An aspartate on a helix, with other acidic residues and several histidines nearby, marks the binding site on this target, a ClbS/DfsB family four-helix bundle protein from Ktedonobacterales.

Target sequence: MDKATLLNTIQTEHARFESLVAPLSEAQLCTTTGAGEWSIKDIMAHIAVWEQLCARWLDEFSHGITPQPAERTDDNSNERIYRENRDRSLAEVQELFHHTHQQLLQQVNLLTQTLSEEDLNASQRFDWTKFWPGASLIAVIADNSYEHYQDHAQHIRCLLDASQI

Starting minibinder, 74 residues: MDYRELIRAAFPRFLELYAEGREDEAFRFFRERLEEVREEMGFSDEELRLLAGRFLRRFQIYVPDVTVEDFFTR

This is the structural model for those sequences.
Amino acid sequence: MDKATLLNTIQTEHARFESLVAPLSEAQLCTTTGAGEWSIKDIMAHIAVWEQLCARWLDEFSHGITPQPAERTDDNSNERIYRENRDRSLAEVQELFHHTHQQLLQQVNLLTQTLSEEDLNASQRFDWTKFWPGASLIAVIADNSYEHYQDHAQHIRCLLDASQI
Amino acid sequence: MDYRELIRAAFPRFLELYAEGREDEAFRFFRERLEEVREEMGFSDEELRLLAGRFLRRFQIYVPDVTVEDFFTR
């Protein structure tokens, strides 16, 4: 993946996710479903926190600090994130969702200015990336950005089509 | 072939079969998709486990009792 495509894909897929949820009422965004008890608000907070964690890892990496992505390898991280964020208001979650996306974009943009395309795409180049399939910086970024938006957007569309919310 | 898209498209069907109580069929279906990826991409056993685990972590709330090993043994 080249640098311009990476940056464009992150922004495009985030905007597609926002377009999916923008017309939904507050009731639709906050109602829990029988499919796992997460509201769309909970999904948005979940995406935002993983973007923020990824932005932190990339920031550490850009300063010569080897990231320790403990949250990625802890089986309880998703449940903890859900519990810690579910009582935030919709407005707070929407603000967080916006803010963390800008943080991630800022860090990815910095990496595109300082690393080669080979460094971004190479498998096993940086040991800390080994917990992601493909074991590359691109794999880490994709999993915590545009693939994350795409996967949950697919879930949300299924809920809407089935009239569950 | 985009192997991530293949597995992303397969996971809703796995969840449907699993929820209907057709667990052996669900695991066989998803394992066949993982084998398609192995054949096309030349993935090792370790790489296939990382891929399965990535999707399991993404949808963990729907299948809290499923482990990565289940995709290879059940």
């Amino acid at each position: 993946m080249d640098k311009a495509t990476l940056l464009n894909t992150i922004q495009t897929e985030h905007a597609r996710f926002e377009s999916l949820v923008a017309p939904l009422s507050e009731a639709q965004l906050c109602t829990t479903t029988g499919a796992g008890e997460w509201s769309i608000k909970d999904i948005m907070a979940h995406i935002a926190v993983w973007e923020q964690l990824c932005a932190r890892w990339l920031d550490e990496f850009s300063h010569g600090i080897t990231p320790q992505p403990a949250e990625r390898t802890d089986d309880n991280s998703n449940e903890r994130i859900y519990r810690e964020n579910r009582d935030r208001s919709l407005a707070e979650v929407q603000e967080l969702f916006h803010h963390t996306h800008q943080q991630l974009l800022q860090q990815v943009n910095l990496l595109t200015q300082t690393l080669s395309e080979e460094d971004l795409n190479a498998s096993q180049r940086f040991d800390w990336t080994k917990f992601w399939p493909g074991a590359s910086l691109i794999a880490v970024i994709a999993d915590n950005s545009y693939e994350h938006y795409q996967d949950h957007a697919q879930h949300i569309r299924c809920l809407l089509d089935a009239s569950q919310i | 072939m985009d192997y991530r898209e293949l597995i992303r498209a397969a996971f809703p069907r796995f969840l449907e079969l699993y929820a209907e109580g057709r667990e052996d069929e669900a695991f066989r279906f998803f394992r066949e998709r993982l084998e398609e990826v192995r054949e096309e991409m030349g993935f090792s056993d370790e790489e296939l486990r990382l891929l399965a685990g990535r999707f399991l972590r993404r949808f963990q709330i729907y299948v809290p009792d499923v482990t990565v090993e289940d995709f290879f043994t059940r």

That aspartate is the target's D151, and at the start the binder's R8, R54 and R58 all form salt bridges with it. All structures and binding outcomes here are computed predictions, not measurements. Each trial changes one binder residue in the running best, initially the starting design, and only improvements are carried forward.

Q: Can you tell me whether R4H improves or worsens binding to the target?

A: It worsens predicted binding. R4, on the binder's helix 1, forms a salt bridge with target E147, and with histidine the binder cannot be placed reliably. A shorter, mostly uncharged side chain probably cannot sustain that pairing.

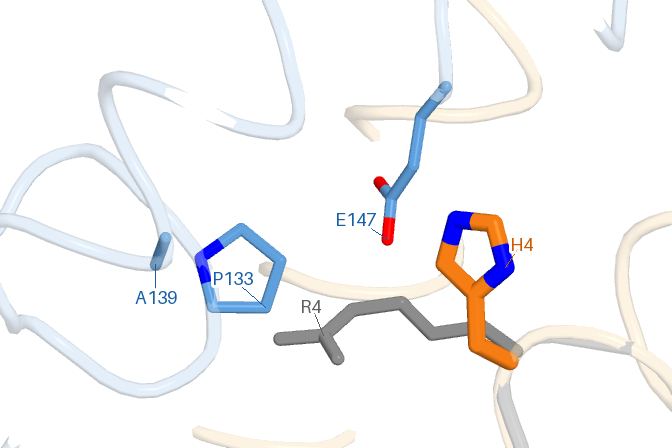
R4H laid onto the earlier pose, with the old side chain gray, the new one orange, and target P133, A139 and E147 blue. These views use one predicted model apiece and draw its polar contacts as dashes; the text goes by what most predictions agree on, which may be fewer bonds.

Q: Would you be able to tell me whether Y62T damages the interface?

A: No, predicted binding holds. Y62, on the binder's helix 3, rests against target H155 and hydrogen-bonds to it. Threonine makes no lasting contact, and binder R58 loses a hydrogen bond to the backbone of target E147, so these interactions seem dispensable here.

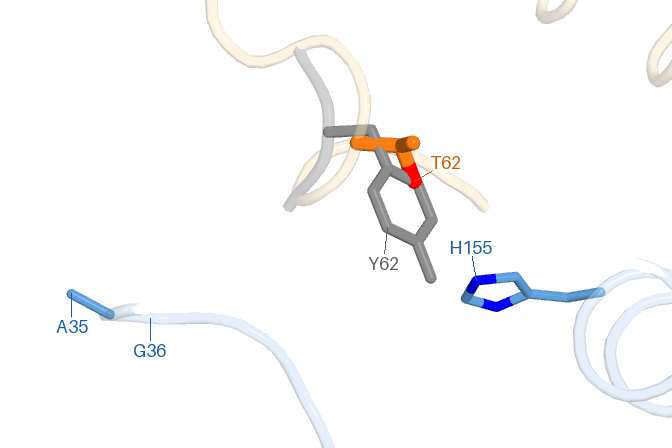
Y62T with target A35, G36 and H155.

Q: Does L50Y weaken the interaction between binder and target?

A: Yes, the predicted interaction weakens greatly. L50, on helix 3, lies against P133 in a target loop, and the tyrosine variant has no dependable pose. The larger ring may not fit where leucine does.

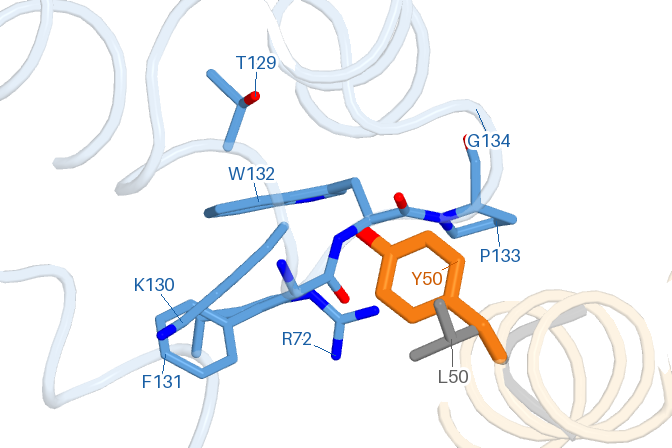
L50Y laid onto the earlier pose, with target R72 and T129 through G134.

Q: Does R8G improve or worsen binding?

A: Neither; the prediction looks neutral. On helix 1, R8 gives up its packing and salt bridge with target D151, which glycine only grazes. New packing of binder Y3 on target P133 and binder R4 on target E147 may compensate.

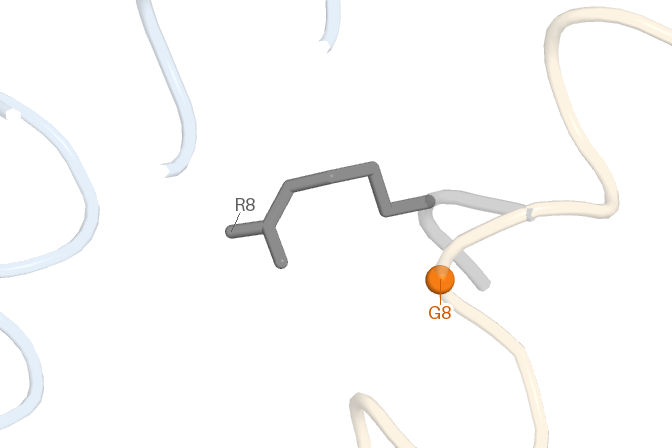
R8G, with the old binder laid onto the new pose.

Q: Could you tell me whether R58H damages the interface?

A: Yes, predicted binding suffers. From helix 3, R58 forms salt bridges with target D143 and D151, hydrogen-bonds to the target backbone and nestles against H148, D151 and H152. Histidine leaves the binder's placement uncertain, probably because it lacks the reach and charge this acidic patch suits.

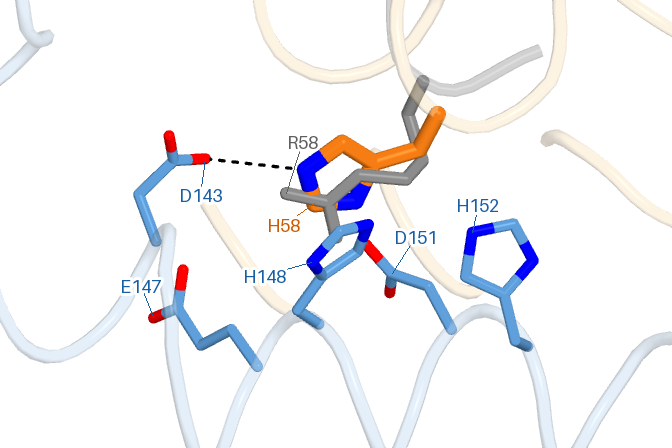
R58H with target D143, E147, H148, D151 and H152.

Q: Does F59R weaken the interaction?

A: Yes, it is predicted to weaken it severely. F59, on helix 3, leans on target D151. Arginine might seem a natural partner for aspartate, yet no reliable complex emerges. The ring may supply packing, perhaps within the binder too, that a charged chain cannot.

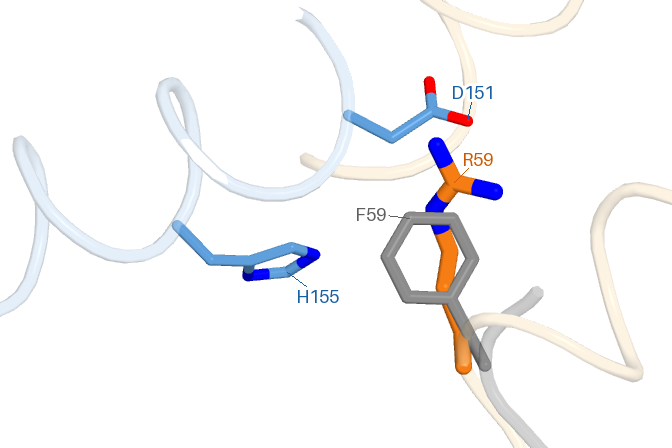
F59R with target D151 and H155.

Q: Can you tell me whether R58A improves or worsens binding?

A: It worsens modelled binding. Alanine removes the group that pairs with target D143 and D151, and the pose again becomes uncertain. Together with R58H, this suggests that the position needs arginine's length and charge.

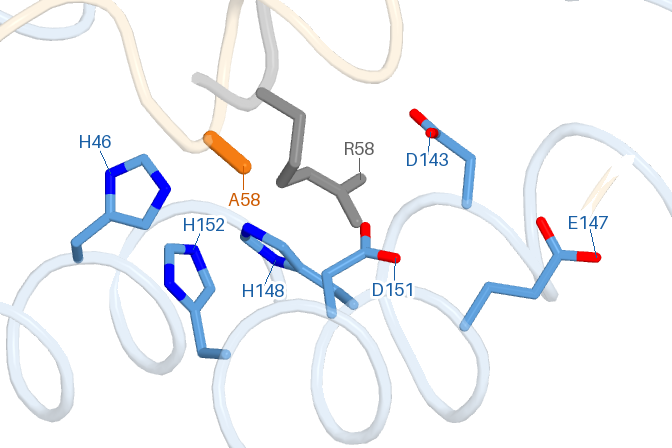
R58A with target H46, D143, E147, H148, D151 and H152.

Q: Would you be able to tell me whether R57K damages the interface?

A: No, it is predicted to benefit binding, and it joins the running best. R57, on helix 3, forms a salt bridge with target D75 but sits close to the like charge of target R72. Lysine loses that bridge, keeps hydrogen bonds to the backbone of target E71 and D74, gains one to target S77 and packs against target W50. Better fit and less repulsion may explain the gain, though contacts also shift elsewhere.

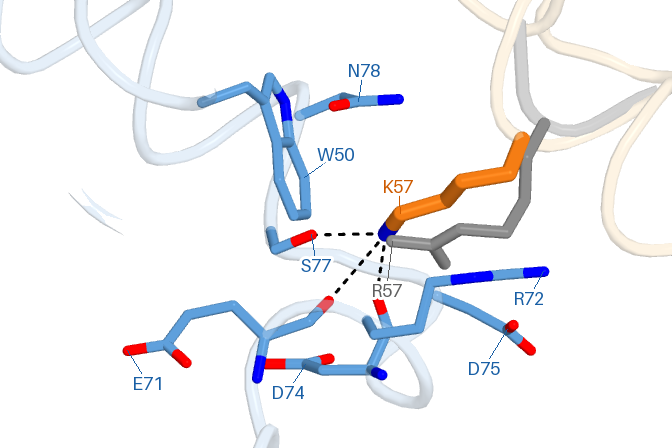
R57K with target W50, E71, R72, D74, D75, S77 and N78.

Q: Does I61H weaken the interaction?

A: No, the predicted interaction tightens, and the change is kept. On helix 3, isoleucine touches target W38 and H152, and histidine only W38. Its ring may suit the tryptophan better. Elsewhere, binder R54 regains a salt bridge with target D151 and binder F59 meets target H155, while helix 1 loses some contacts, so the cause is unclear.

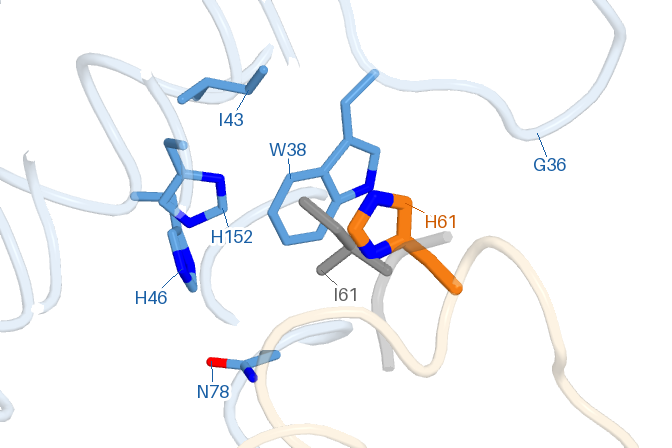
I61H with target W38, H46, N78 and H152.

Q: Does Y62L improve or worsen binding?

A: It improves predicted binding and is carried forward. Tyrosine now lies against target E37 and H155, while leucine keeps only H155. Since threonine lost that contact and was neutral, the benefit may come from a compact hydrophobic group fitting the histidine better than tyrosine does.

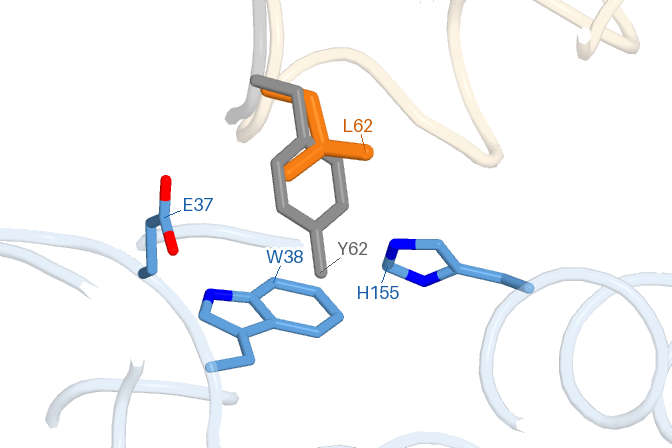
Y62L with target E37, W38 and H155.

Q: Can you say whether R54N damages the interface?

A: No, binding is expected to hold, and R54 stays. This helix 3 arginine forms salt bridges with target D143, E147 and D151. Asparagine trades them for hydrogen bonds to target R72 and D143 and still touches P133, apparently an even exchange.

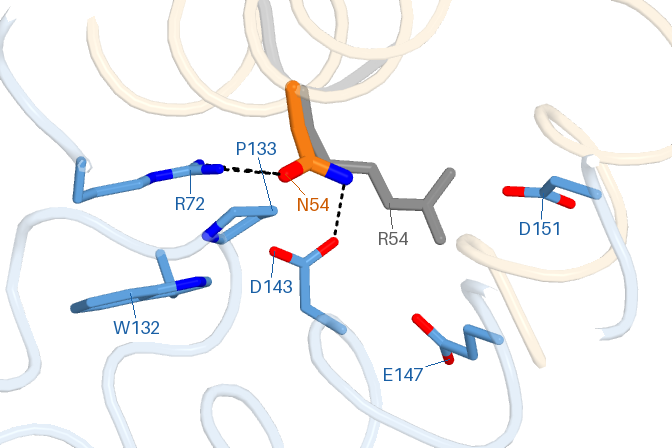
R54N with target R72, P133, D143, E147 and D151.

Q: Does F55Q weaken the interaction?

A: No, the modelled interaction tightens, giving a new running best. Both side chains, on helix 3, only brush target D151, so direct contacts do not explain the gain. Small shifts elsewhere may contribute: binder R4, L50 and R54 gain packing against target A139, W132 and D143 respectively, though binder R8 and R58 give up contacts.

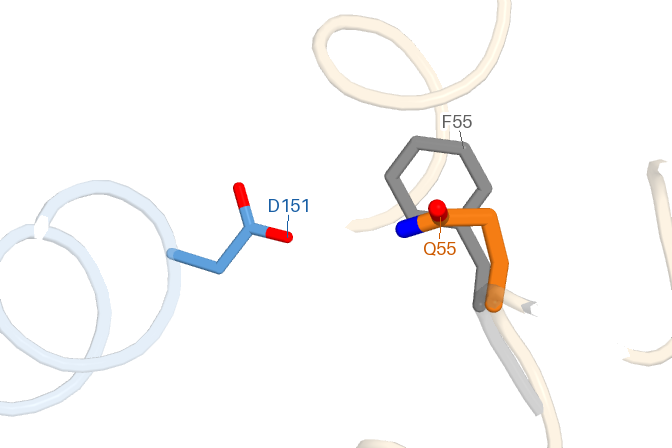
F55Q with target D151.

Q: Can you tell me whether L62K improves or worsens binding?

A: It worsens predicted binding greatly. Leucine rests on target H155, whereas the lysine variant finds no trustworthy pose. Tyrosine, threonine and leucine are all tolerated, so positive charge is the likely problem.

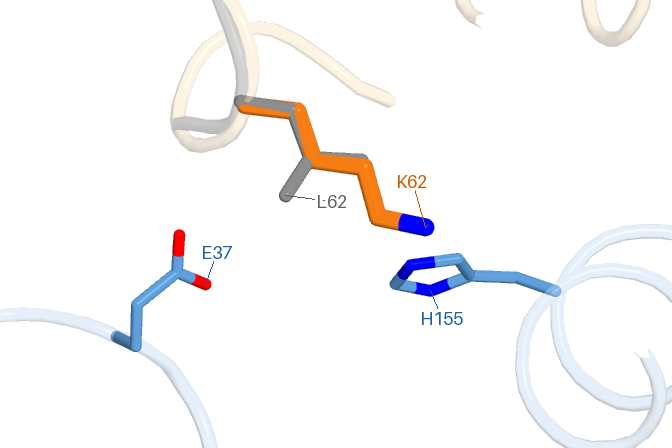
L62K laid onto the earlier pose, with target E37 and H155.

Q: Would you be able to tell me whether L51G damages the interface?

A: Yes, predicted binding suffers badly. L51, on helix 3, presses against target P133, which glycine hardly reaches. Binder R54 also loses its salt bridge with target D151, despite new packing elsewhere. Glycine removes hydrophobic surface and may loosen the helix.

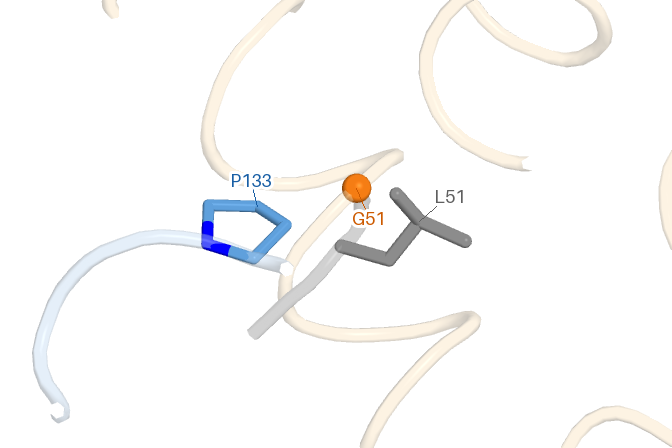
L51G with target P133.

Q: Does R54K weaken the interaction?

A: No, the predicted interaction is essentially unaffected. Lysine keeps the packing and the salt bridges to target D143 and E147. It misses target D151, but binder Q55 gains a hydrogen bond there, which may make up the difference.

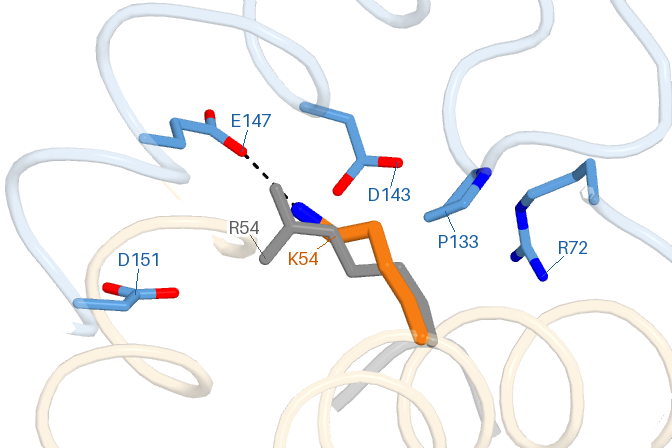
R54K with target R72, P133, D143, E147 and D151.

Q: Does P12S improve or worsen binding?

A: Neither; computed binding is about the same. Proline, on helix 1, sits against target Q154, and serine hydrogen-bonds to it instead. The glutamine seems to accept either kind of partner.

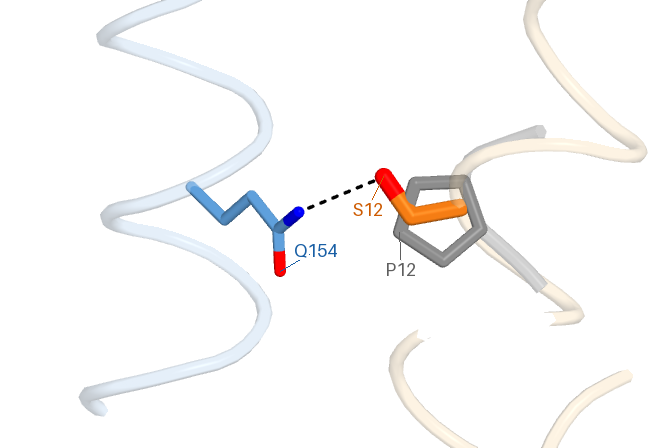
P12S with target Q154.

Q: Could you tell me whether L51Q damages the interface?

A: Yes, binding is expected to suffer. Glutamine still meets target P133, but binder L50 loses contact with target F131. The loss is smaller than with glycine, suggesting that both bulk and hydrophobic character matter here.

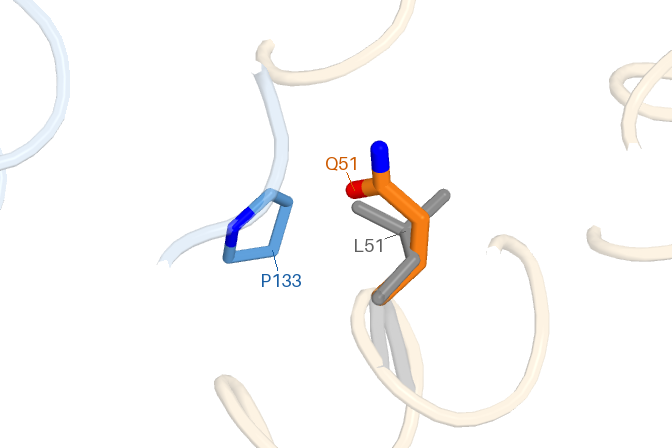
L51Q with target P133.

Q: Does L62I weaken the interaction?

A: No, the modelled interaction is essentially unchanged, and leucine stays. Isoleucine lies against target H155 as leucine does, consistent with their similar size and hydrophobicity.

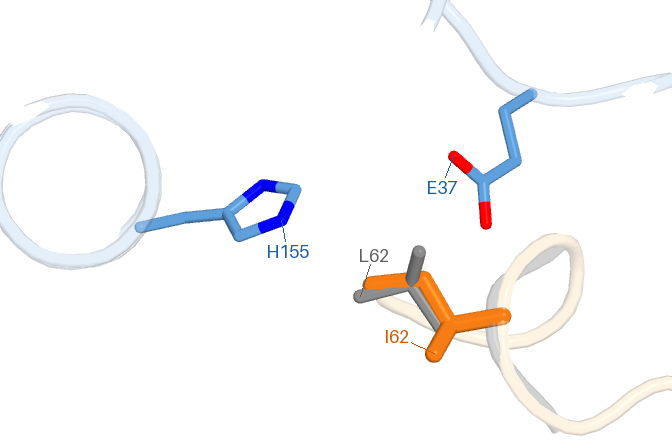
L62I with target E37 and H155.

The best design overall carries R57K, I61H, Y62L and F55Q. It is predicted to bind far better than the start, with a confidently modelled interface.

Final sequence: MDYRELIRAAFPRFLELYAEGREDEAFRFFRERLEEVREEMGFSDEELRLLAGRQLKRFQHLVPDVTVEDFFTR

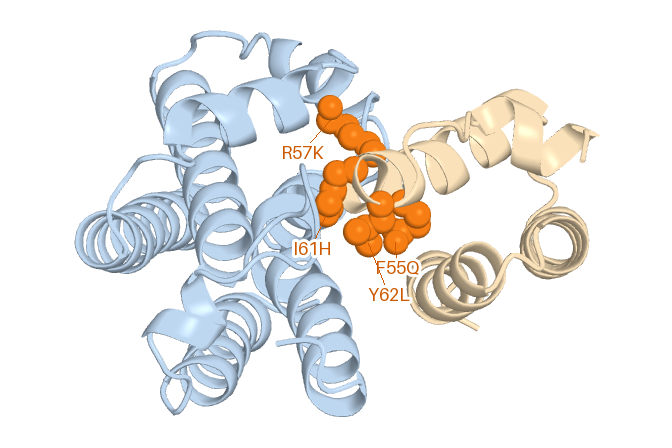
The final complex, with the target pale blue, the binder pale orange and the side chains that differ from the start as orange spheres.

The predictions favor a binder whose helix 3 carries most of the interface. Charge appears most useful at binder R58, facing target D143 and D151, and at R4 on helix 1, facing target E147. Lysine is preferred to arginine at binder position 57, beside target W50 and R72. Binder positions 8, 12 and 54 tolerate the changes tried, so not every salt bridge is essential.

Around these charges, the predictions favor leucines at binder positions 50 and 51 against target P133, phenylalanine at 59, histidine at 61 against target W38, and leucine or isoleucine at 62 against target H155. Glutamine is preferred to phenylalanine at 55, though it scarcely contacts the target. They argue against shortening the binder's R4 or R58, tyrosine at 50, glycine or glutamine at 51, and positive charge at 59 or 62, however acidic the neighbouring target surface looks.